An antibody Fv against a Rhodospirillum rubrum DUF3572 protein

The binder covered a mostly helical surface of the DUF3572 domain-containing protein from Rhodospirillum rubrum, where acidic side chains and arginines lay among nonpolar patches and exposed backbone. Structures and outcomes alike were computed, so every verdict here is a prediction that no assay has checked.

Target sequence: MAPRSSLTPPDAAQALALRALTEIAGDDDLLGRFLVQTGCGPDALRRRITDPAFLGAVLDFILESDATVTRIALALDVPPGRLATARSLLPGATPEGSP

Starting design: VH: EVKLEESGGGLVQPGGSMKLSCAASGFDISIFKMDWVRQSPEKGLEWVAEINIGAHNYAIHYAESVKGRFTVSRDDSKSSVYLQMNSLRAEDTGIYYCSGVALSYWGQGTLVTVSA VL: QVVLTQSPGIMSASPGEKVTITCSASSSVNSMYWFQQKPGTSPKLWIYSTSNLASGVPARFRGSGSGTSYSLTISRMEAEDAATYYCQQSSNGIRTFGGGTKLEIK

A model of the two together, with the target as the first chain:
């Protein structure tokens, strides 16, 4: 299906997470930390990028550090809160207040 | 199956020019930066150049030894990366590899020989 | 630009011996990558982000280090481990490799 200019909220969340991943992938240090945290080897990355649960893990990585949130939000030209909202729309999101 | 295939190497005289190509299959190169790395018996592995993705305005970095003489480029619609080499010198002789995804994928390499 | 110095340049080890290869950086780096290369083949990513084994790498390999001092260790040498090992770092878009360590089986 061809992309539309207006995506559903889950589709927009996946697109945003992929954009965030491309920011990470363009910075070797950040990519290395992401791969370590997620347990995703570099050779598996190309297969995982189409998995919405994996894209949720991208946002989890970013959201663990205020510095990373700030950096990625600036690079993507979005409000920092947009990253947290996008996370809530992807598989594997933890309900608010857990643990 | 991921495959990177370099081509375009061969014999060239000092001062000459040559263009290398790298064709990728089995993954979407448009979301990964790509590198050229060369190898010679004298210097071992030597990074040559990197080209980032469109989201990073195709930012490019070169090793100091090739800056001003080499130009890296990419055409994501053709899943390809290129290395234009000008003003070639004997010390540019070596096997040239295309590599991507934090250097986790490598091609077989293409031999460039710069000799009078 | 960061210069990586590997030591030793060449070494031999008997089966079952512990092997340690070192990589010293001219200035502090955030992580180190290691590559294995056998004659006539392309380099293979072996260890990424200092201590993580790439896919298919035997558990006898270990990477460690920080700052300017990094190492690759094989707990028990096997004949198939004979190869050349290179360390590599990336800083501000500039990558550099160590000179390599040729590891031979006795």
């Amino acid at each position: 299906m061809a992309p539309r200019s207006s995506l559903t909220p889950p589709d927009a969340a996946q697109a945003l997470a992929l954009r965030a991943l491309t920011e990470i992938a363009g910075d070797d240090d950040l990519l290395g930390r992401f791969l370590v945290q997620t347990g995703c080897g570099p050779d598996a990355l190309r297969r995982r990028i189409t998995d919405p649960a994996f894209l949720g893990a991208v946002l989890d990585f970013i959201l663990e550090s205020d510095a990373t949130v700030t950096r990625i939000a600036l690079a993507l030209d979005v409000p920092p809160g947009r990253l947290a909202t996008a996370r809530s729309l992807l598989p594997g999101a933890t309900p608010e207040g857990s643990p | 199956e991921v495959k990177l295939e370099e081509s375009g190497g061969g014999l060239v005289q000092p001062g000459g020019s040559m263009k290398l190509s790298c064709a990728a299959s089995g993954f979407d190169i448009s979301i990964f930066k790509m590198d050229w790395v060369r190898q010679s018996p004298e210097k071992g592995l030597e990074w040559v150049a990197e080209i980032n993705i469109g989201a990073h305005n195709y930012a490019i970095h070169y090793a100091e030894s090739v800056k001003g003489r080499f130009t890296v480029s990419r055409d994501d619609s053709k899943s390809s990366v290129y290395l234009q080499m000008n003003s070639l010198r004997a010390e540019d002789t070596g096997i040239y590899y295309c590599s991507g995804v934090a250097l986790s994928y490598w091609g077989q390499g293409t031999l460039v020989t710069v000799s009078a | 630009q960061v210069v990586l110095t590997q030591s030793p340049g060449i070494m031999s080890a008997s089966p079952g011996e512990k092997v340690t290869i070192t990589c010293s950086a001219s200035s502090s780096v955030n992580s180190m990558y290691w590559f294995q290369q056998k004659p006539g083949t392309s380099p293979k990513l072996w260890i990424y982000s200092t201590s993580n084994l790439a896919s298919g790498v035997p558990a006898r390999f270990r990477g460690s280090g920080s700052g300017t001092s990094y190492s690759l260790t094989i707990s028990r040498m096997e004949a198939e481990d004979a190869a050349t090992y290179y360390c590599q770092q990336s800083s501000n878009g500039i990558r550099t490799f160590g000179g390599g360590t040729k590891l031979e089986i006795k």

Binder residues are marked heavy or light and numbered sequentially along each chain, not by an antibody scheme; unmarked residues are the target's. At the start, heavy K33 and light R95 formed salt bridges with D28, while heavy F27, F32 and Y105 gathered around R46. Each candidate was built on the running best and compared with it.

The first candidate was heavy I31F, in CDR-H1, where the isoleucine lay against T22 and I49. Predicted affinity rose. The phenylalanine kept both neighbors and reached L18, probably covering this largely nonpolar patch more fully. The edit was carried forward.

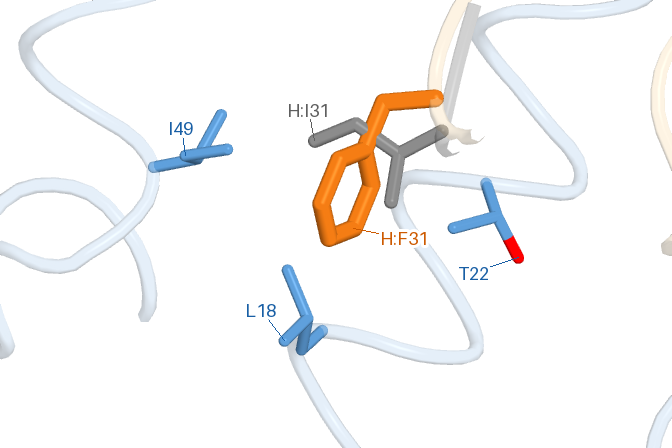
Heavy I31F beside L18, T22 and I49, with the old side chain gray, the new one orange and target residues blue. These views use one predicted model apiece and draw its polar contacts as dashes; some don't hold up in repeat predictions, and the text doesn't count them.

Next came heavy H56V/Y105D. The histidine had touched G26 and hydrogen-bonded to the E23 backbone; the tyrosine had bonded to R46 and the D43 backbone. The candidate ranked far lower. The valine only grazed T22 and E23, and the aspartate formed a salt bridge with R46 but left D43. A charge pair apparently could not replace what the two rings supplied.

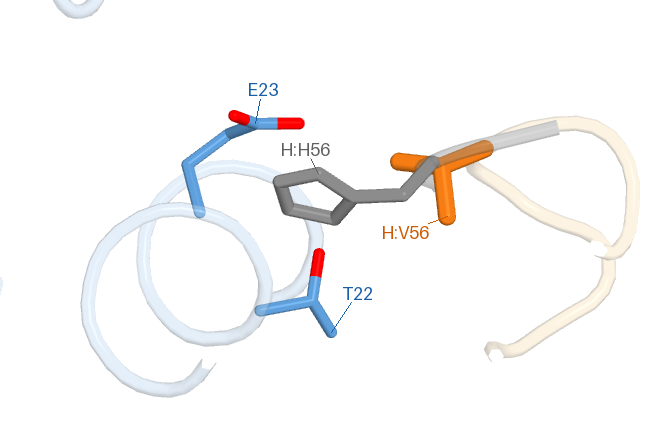
Heavy H56V near T22 and E23, with the old binder laid onto the new pose.

Heavy F31Y/light S90T changed the ring on L18, T22 and I49, along with a CDR-L3 serine hydrogen-bonded to D28. Predicted affinity fell sharply. The tyrosine lost T22, and the threonine touched D28 without the bond. A hydroxyl may suit the nonpolar patch poorly, but neither edit was tested alone.

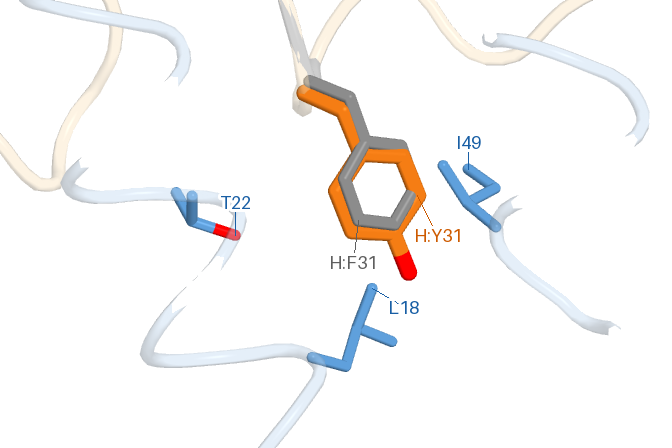
Heavy F31Y with L18, T22 and I49.

Heavy K33N replaced the CDR-H1 lysine that lay across G26 and paired with D28. This design was predicted to bind much worse. Short and neutral, the asparagine hardly reached G26 and made no salt bridge, suggesting that this position needed length and positive charge.

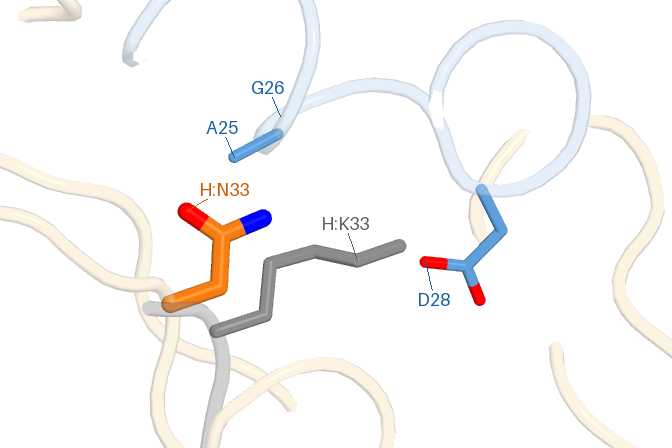
Heavy K33N with A25, G26 and D28.

Heavy G26D added a side chain to a CDR-H1 glycine that only brushed R46. Predicted affinity decreased steeply. The new residue's backbone bonded to R46, so the contacts did not explain the loss. Perhaps the loop depended on a backbone shape that glycine adopts easily.

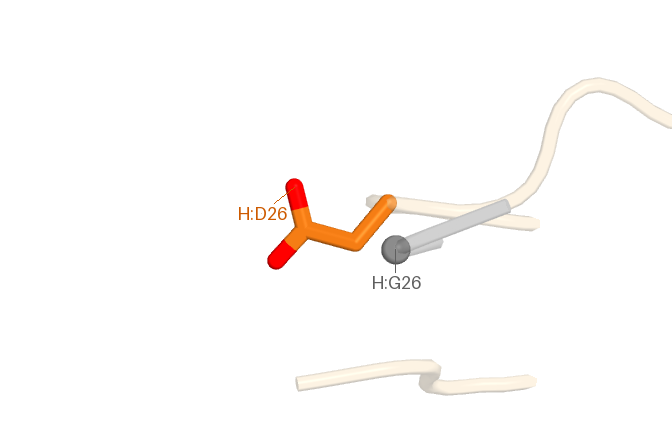
Heavy G26D, with no target residue close enough to draw.

In heavy F32L/light S55R, the phenylalanine had rested on L45 and R46, while the CDR-L2 serine had scarcely met D43. The pair ranked far lower. The complex could not be placed with confidence, leaving no reliable contacts to interpret and no way to divide the blame.

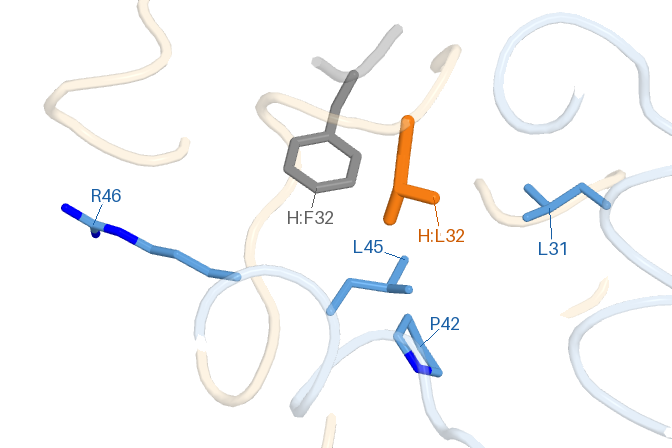
Heavy F32L with L31, P42, L45 and R46.

Light Y33F/S90F removed two hydroxyls, from a CDR-L1 tyrosine that skimmed D28 and G32 and from the serine bonded to D28. Predicted affinity dropped a long way. Light F33 held no consistent contact, and light F90 leaned on D28 without bonding. Nonpolar rings are plausibly poor neighbors for a carboxylate.

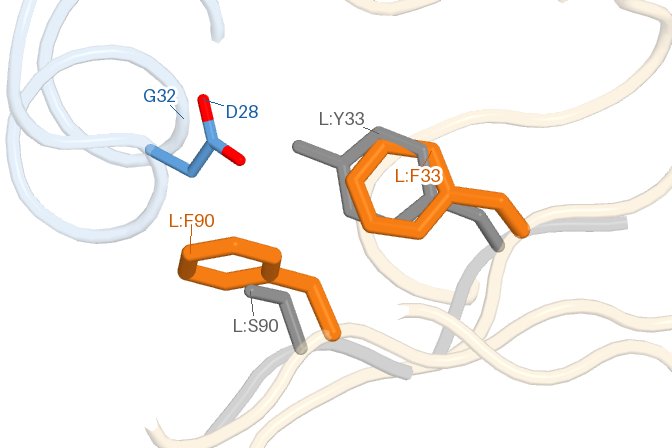
Light Y33F/S90F with D28 and G32.

Heavy N52D, in CDR-H2, replaced an asparagine that hydrogen-bonded to the G26 backbone. A large decrease in predicted affinity followed. The aspartate made no lasting contact, and heavy K33 bonded to the G26 backbone while losing its salt bridge with D28. In this setting, the added acid may have drawn the lysine away from its partner.

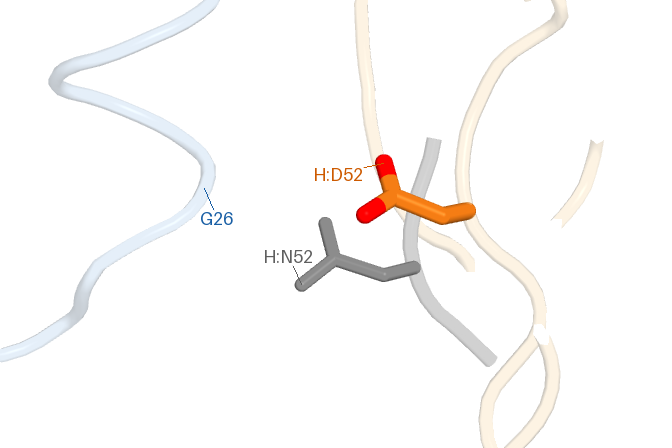
Heavy N52D beside G26.

Light N30E/Y48W altered a CDR-L1 asparagine bonded to D29 and a framework tyrosine resting on P42. This candidate ranked higher. The glutamate formed a salt bridge with R33, though it sat close to the like charge of D29. The tryptophan spread across L35, V36, C40, G41 and P42, a nonpolar stretch suited to a broad ring. Either could have helped, and both were kept.

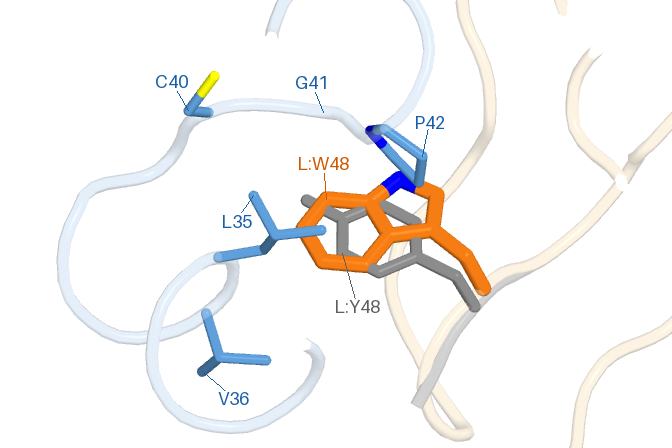
Light Y48W with L35, V36, C40, G41 and P42.

Heavy G26D/light Y33H edited the glycine, whose backbone now bonded to R46, and the tyrosine at the edge of G32. The result was predicted to bind far worse. The aspartate only grazed R46, the histidine found no stable partner, and heavy Y105 lost its bond to R46. This fitted the earlier suggestion that the loop favored glycine.

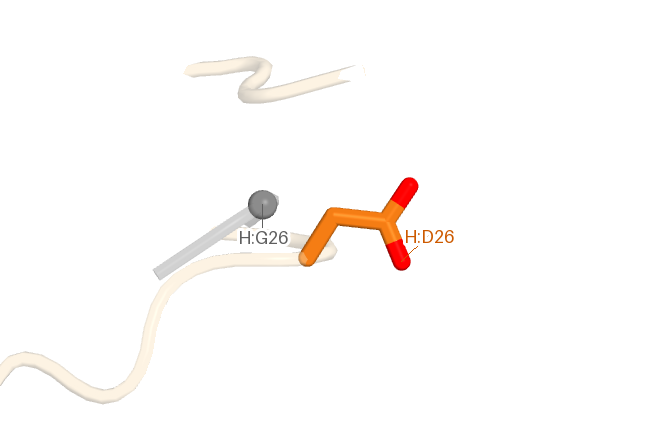
Heavy G26D, which has no target residue near enough to show.

Light Y33H was then tried alone, replacing the tyrosine that brushed G32. Predicted affinity fell, though less than with the pair. The histidine again made no consistent contact, and bonds from heavy G26 to R46 and light S90 to D28 disappeared. The tyrosine may have supported its neighbors despite touching little itself.

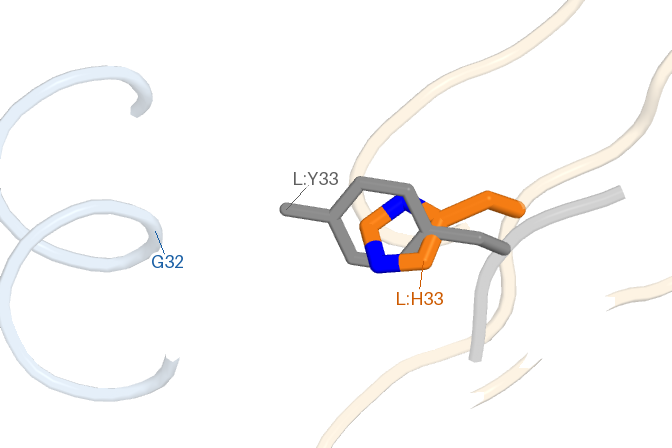
Light Y33H near G32.

Heavy N52D/A102L changed the asparagine bonded to the G26 backbone and a CDR-H3 alanine that just reached P42. Predicted affinity increased. The leucine settled against D28, L31 and P42, while the aspartate hardly touched G26. This time heavy K33 bonded to the G26 backbone and also kept its salt bridge. Since heavy N52D alone had fared badly, leucine filling spare room is the likelier explanation, but it was never isolated and the light chain had changed meanwhile. Both edits joined the running best.

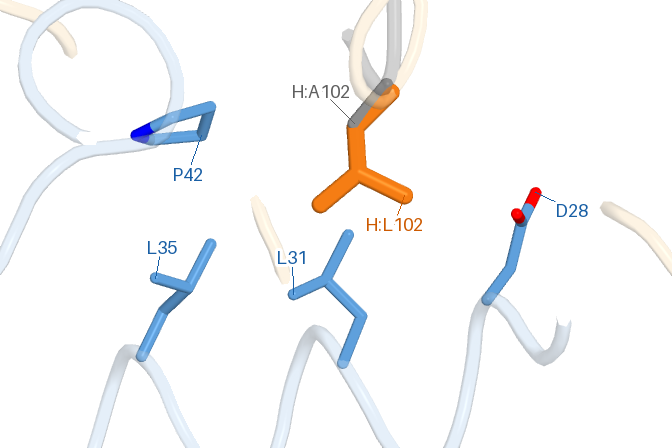
Heavy A102L with D28, L31, L35 and P42.

Heavy I53N replaced a CDR-H2 isoleucine in faint contact with T22. The design was predicted to bind better. The asparagine hydrogen-bonded to the T22 backbone, heavy A55 returned to T22, and heavy H56 regained its bond to the E23 backbone. A small polar group seemed to suit this exposed backbone, and the edit stayed.

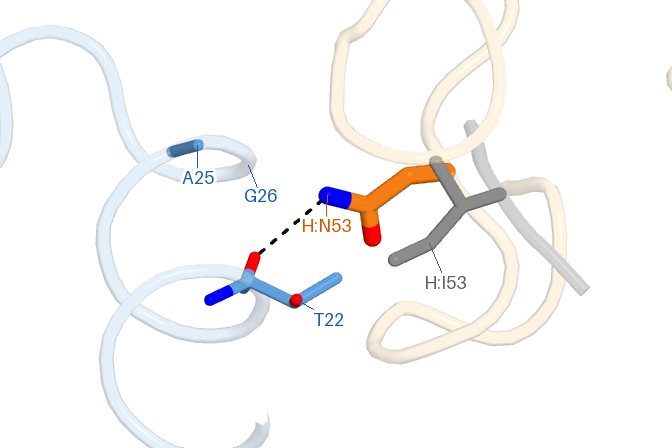
Heavy I53N with T22, A25 and G26.

Heavy F31S/D52G shrank both the ring on L18, T22 and I49 and the aspartate now lying against G26. It ranked lower. The serine only skimmed T22 and A25, the glycine held no contact, and heavy K33 lost its bond to G26. Uncovering the nonpolar patch probably contributed, though the two effects could not be separated.

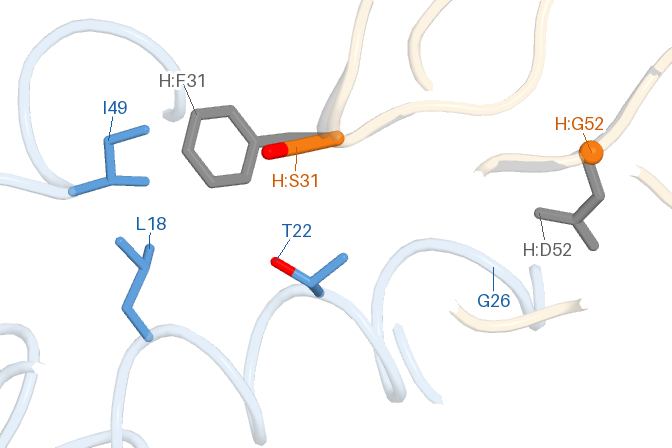
Heavy F31S/D52G with L18, T22, G26 and I49.

Light E30T removed the glutamate that paired with R33 and sat beside D29. Predicted affinity was essentially unchanged, and the running best stood. The threonine hydrogen-bonded to D29, so a new bond and relief from repulsion may have balanced the lost salt bridge.

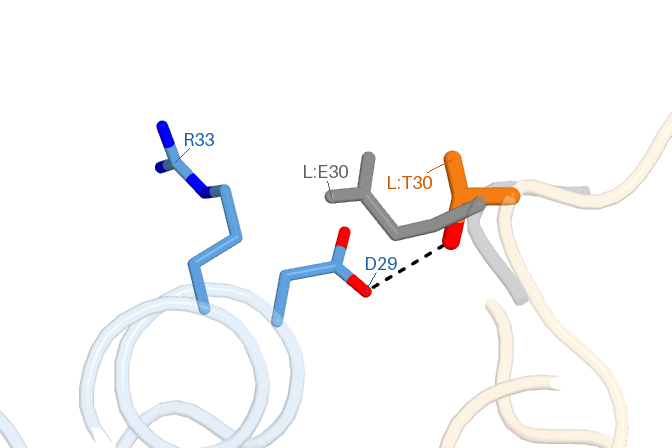
Light E30T with D29 and R33.

Heavy L102F enlarged the leucine lying against D28, L31 and P42. Predicted affinity fell heavily. The ring additionally reached G32 and L35, but heavy S104 came away from P42 and D43. The likely reason was crowding, with extra contacts gained at the cost of the loop's fit.

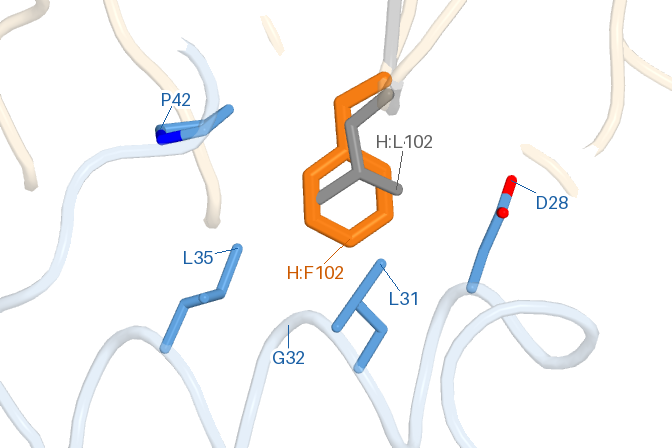
Heavy L102F with D28, L31, G32, L35 and P42.

Light S90R replaced the serine hydrogen-bonded to D28. It ranked about level and was not adopted. The arginine touched D28 without forming a salt bridge, perhaps because heavy K33 and light R95 already served that acid. The serine's bond therefore looked dispensable, and its loss alone may not explain the earlier declines.

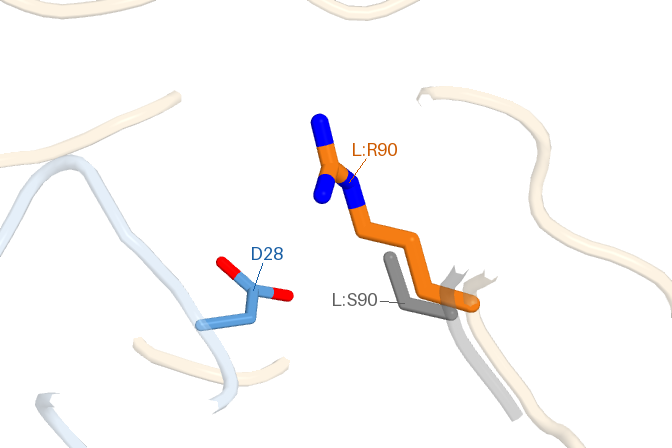
Light S90R beside D28.

The best design overall carried heavy I31F/N52D/I53N/A102L and light N30E/Y48W. It ranked far higher than the start, and its interface was predicted with confidence.

Final design: VH: EVKLEESGGGLVQPGGSMKLSCAASGFDISFFKMDWVRQSPEKGLEWVAEIDNGAHNYAIHYAESVKGRFTVSRDDSKSSVYLQMNSLRAEDTGIYYCSGVLLSYWGQGTLVTVSA VL: QVVLTQSPGIMSASPGEKVTITCSASSSVESMYWFQQKPGTSPKLWIWSTSNLASGVPARFRGSGSGTSYSLTISRMEAEDAATYYCQQSSNGIRTFGGGTKLEIK

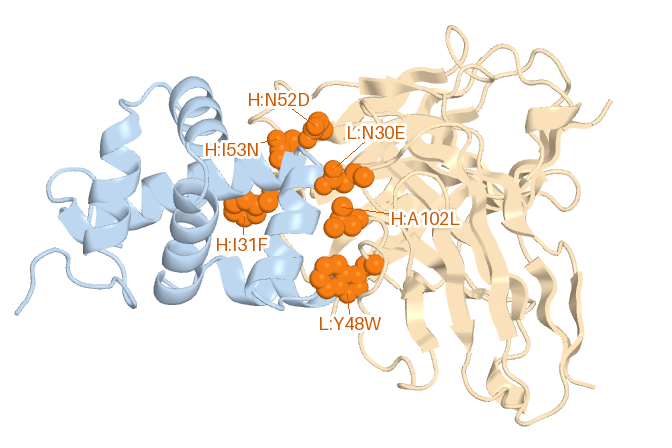
The final complex, with the target pale blue, the binder pale orange and side chains that differ from the start as orange spheres.

For this target, the predictions favor nonpolar side chains sized to each patch: phenylalanine at heavy 31 over L18, T22 and I49, leucine at heavy 102 against L31 and P42, and tryptophan at light 48 from L35 to P42, although the last two arrived with partner edits. They favor lysine at heavy 33 for D28, alongside the unedited light R95, and hydrogen-bonding groups at heavy 53 and 56 for the T22 and E23 backbone. Heavy F32 and Y105 held the region from D43 to R46 and appear worth keeping, though each was changed only in a pair.

Light 30 accepted glutamate or threonine, and light 90 serine or arginine, while aspartate at heavy 52 depended on its context. The predictions argue against removing the charge at heavy 33, putting phenylalanine at heavy 102, or giving up heavy G26 or light Y33, which seemed to matter more than their slight contacts suggested.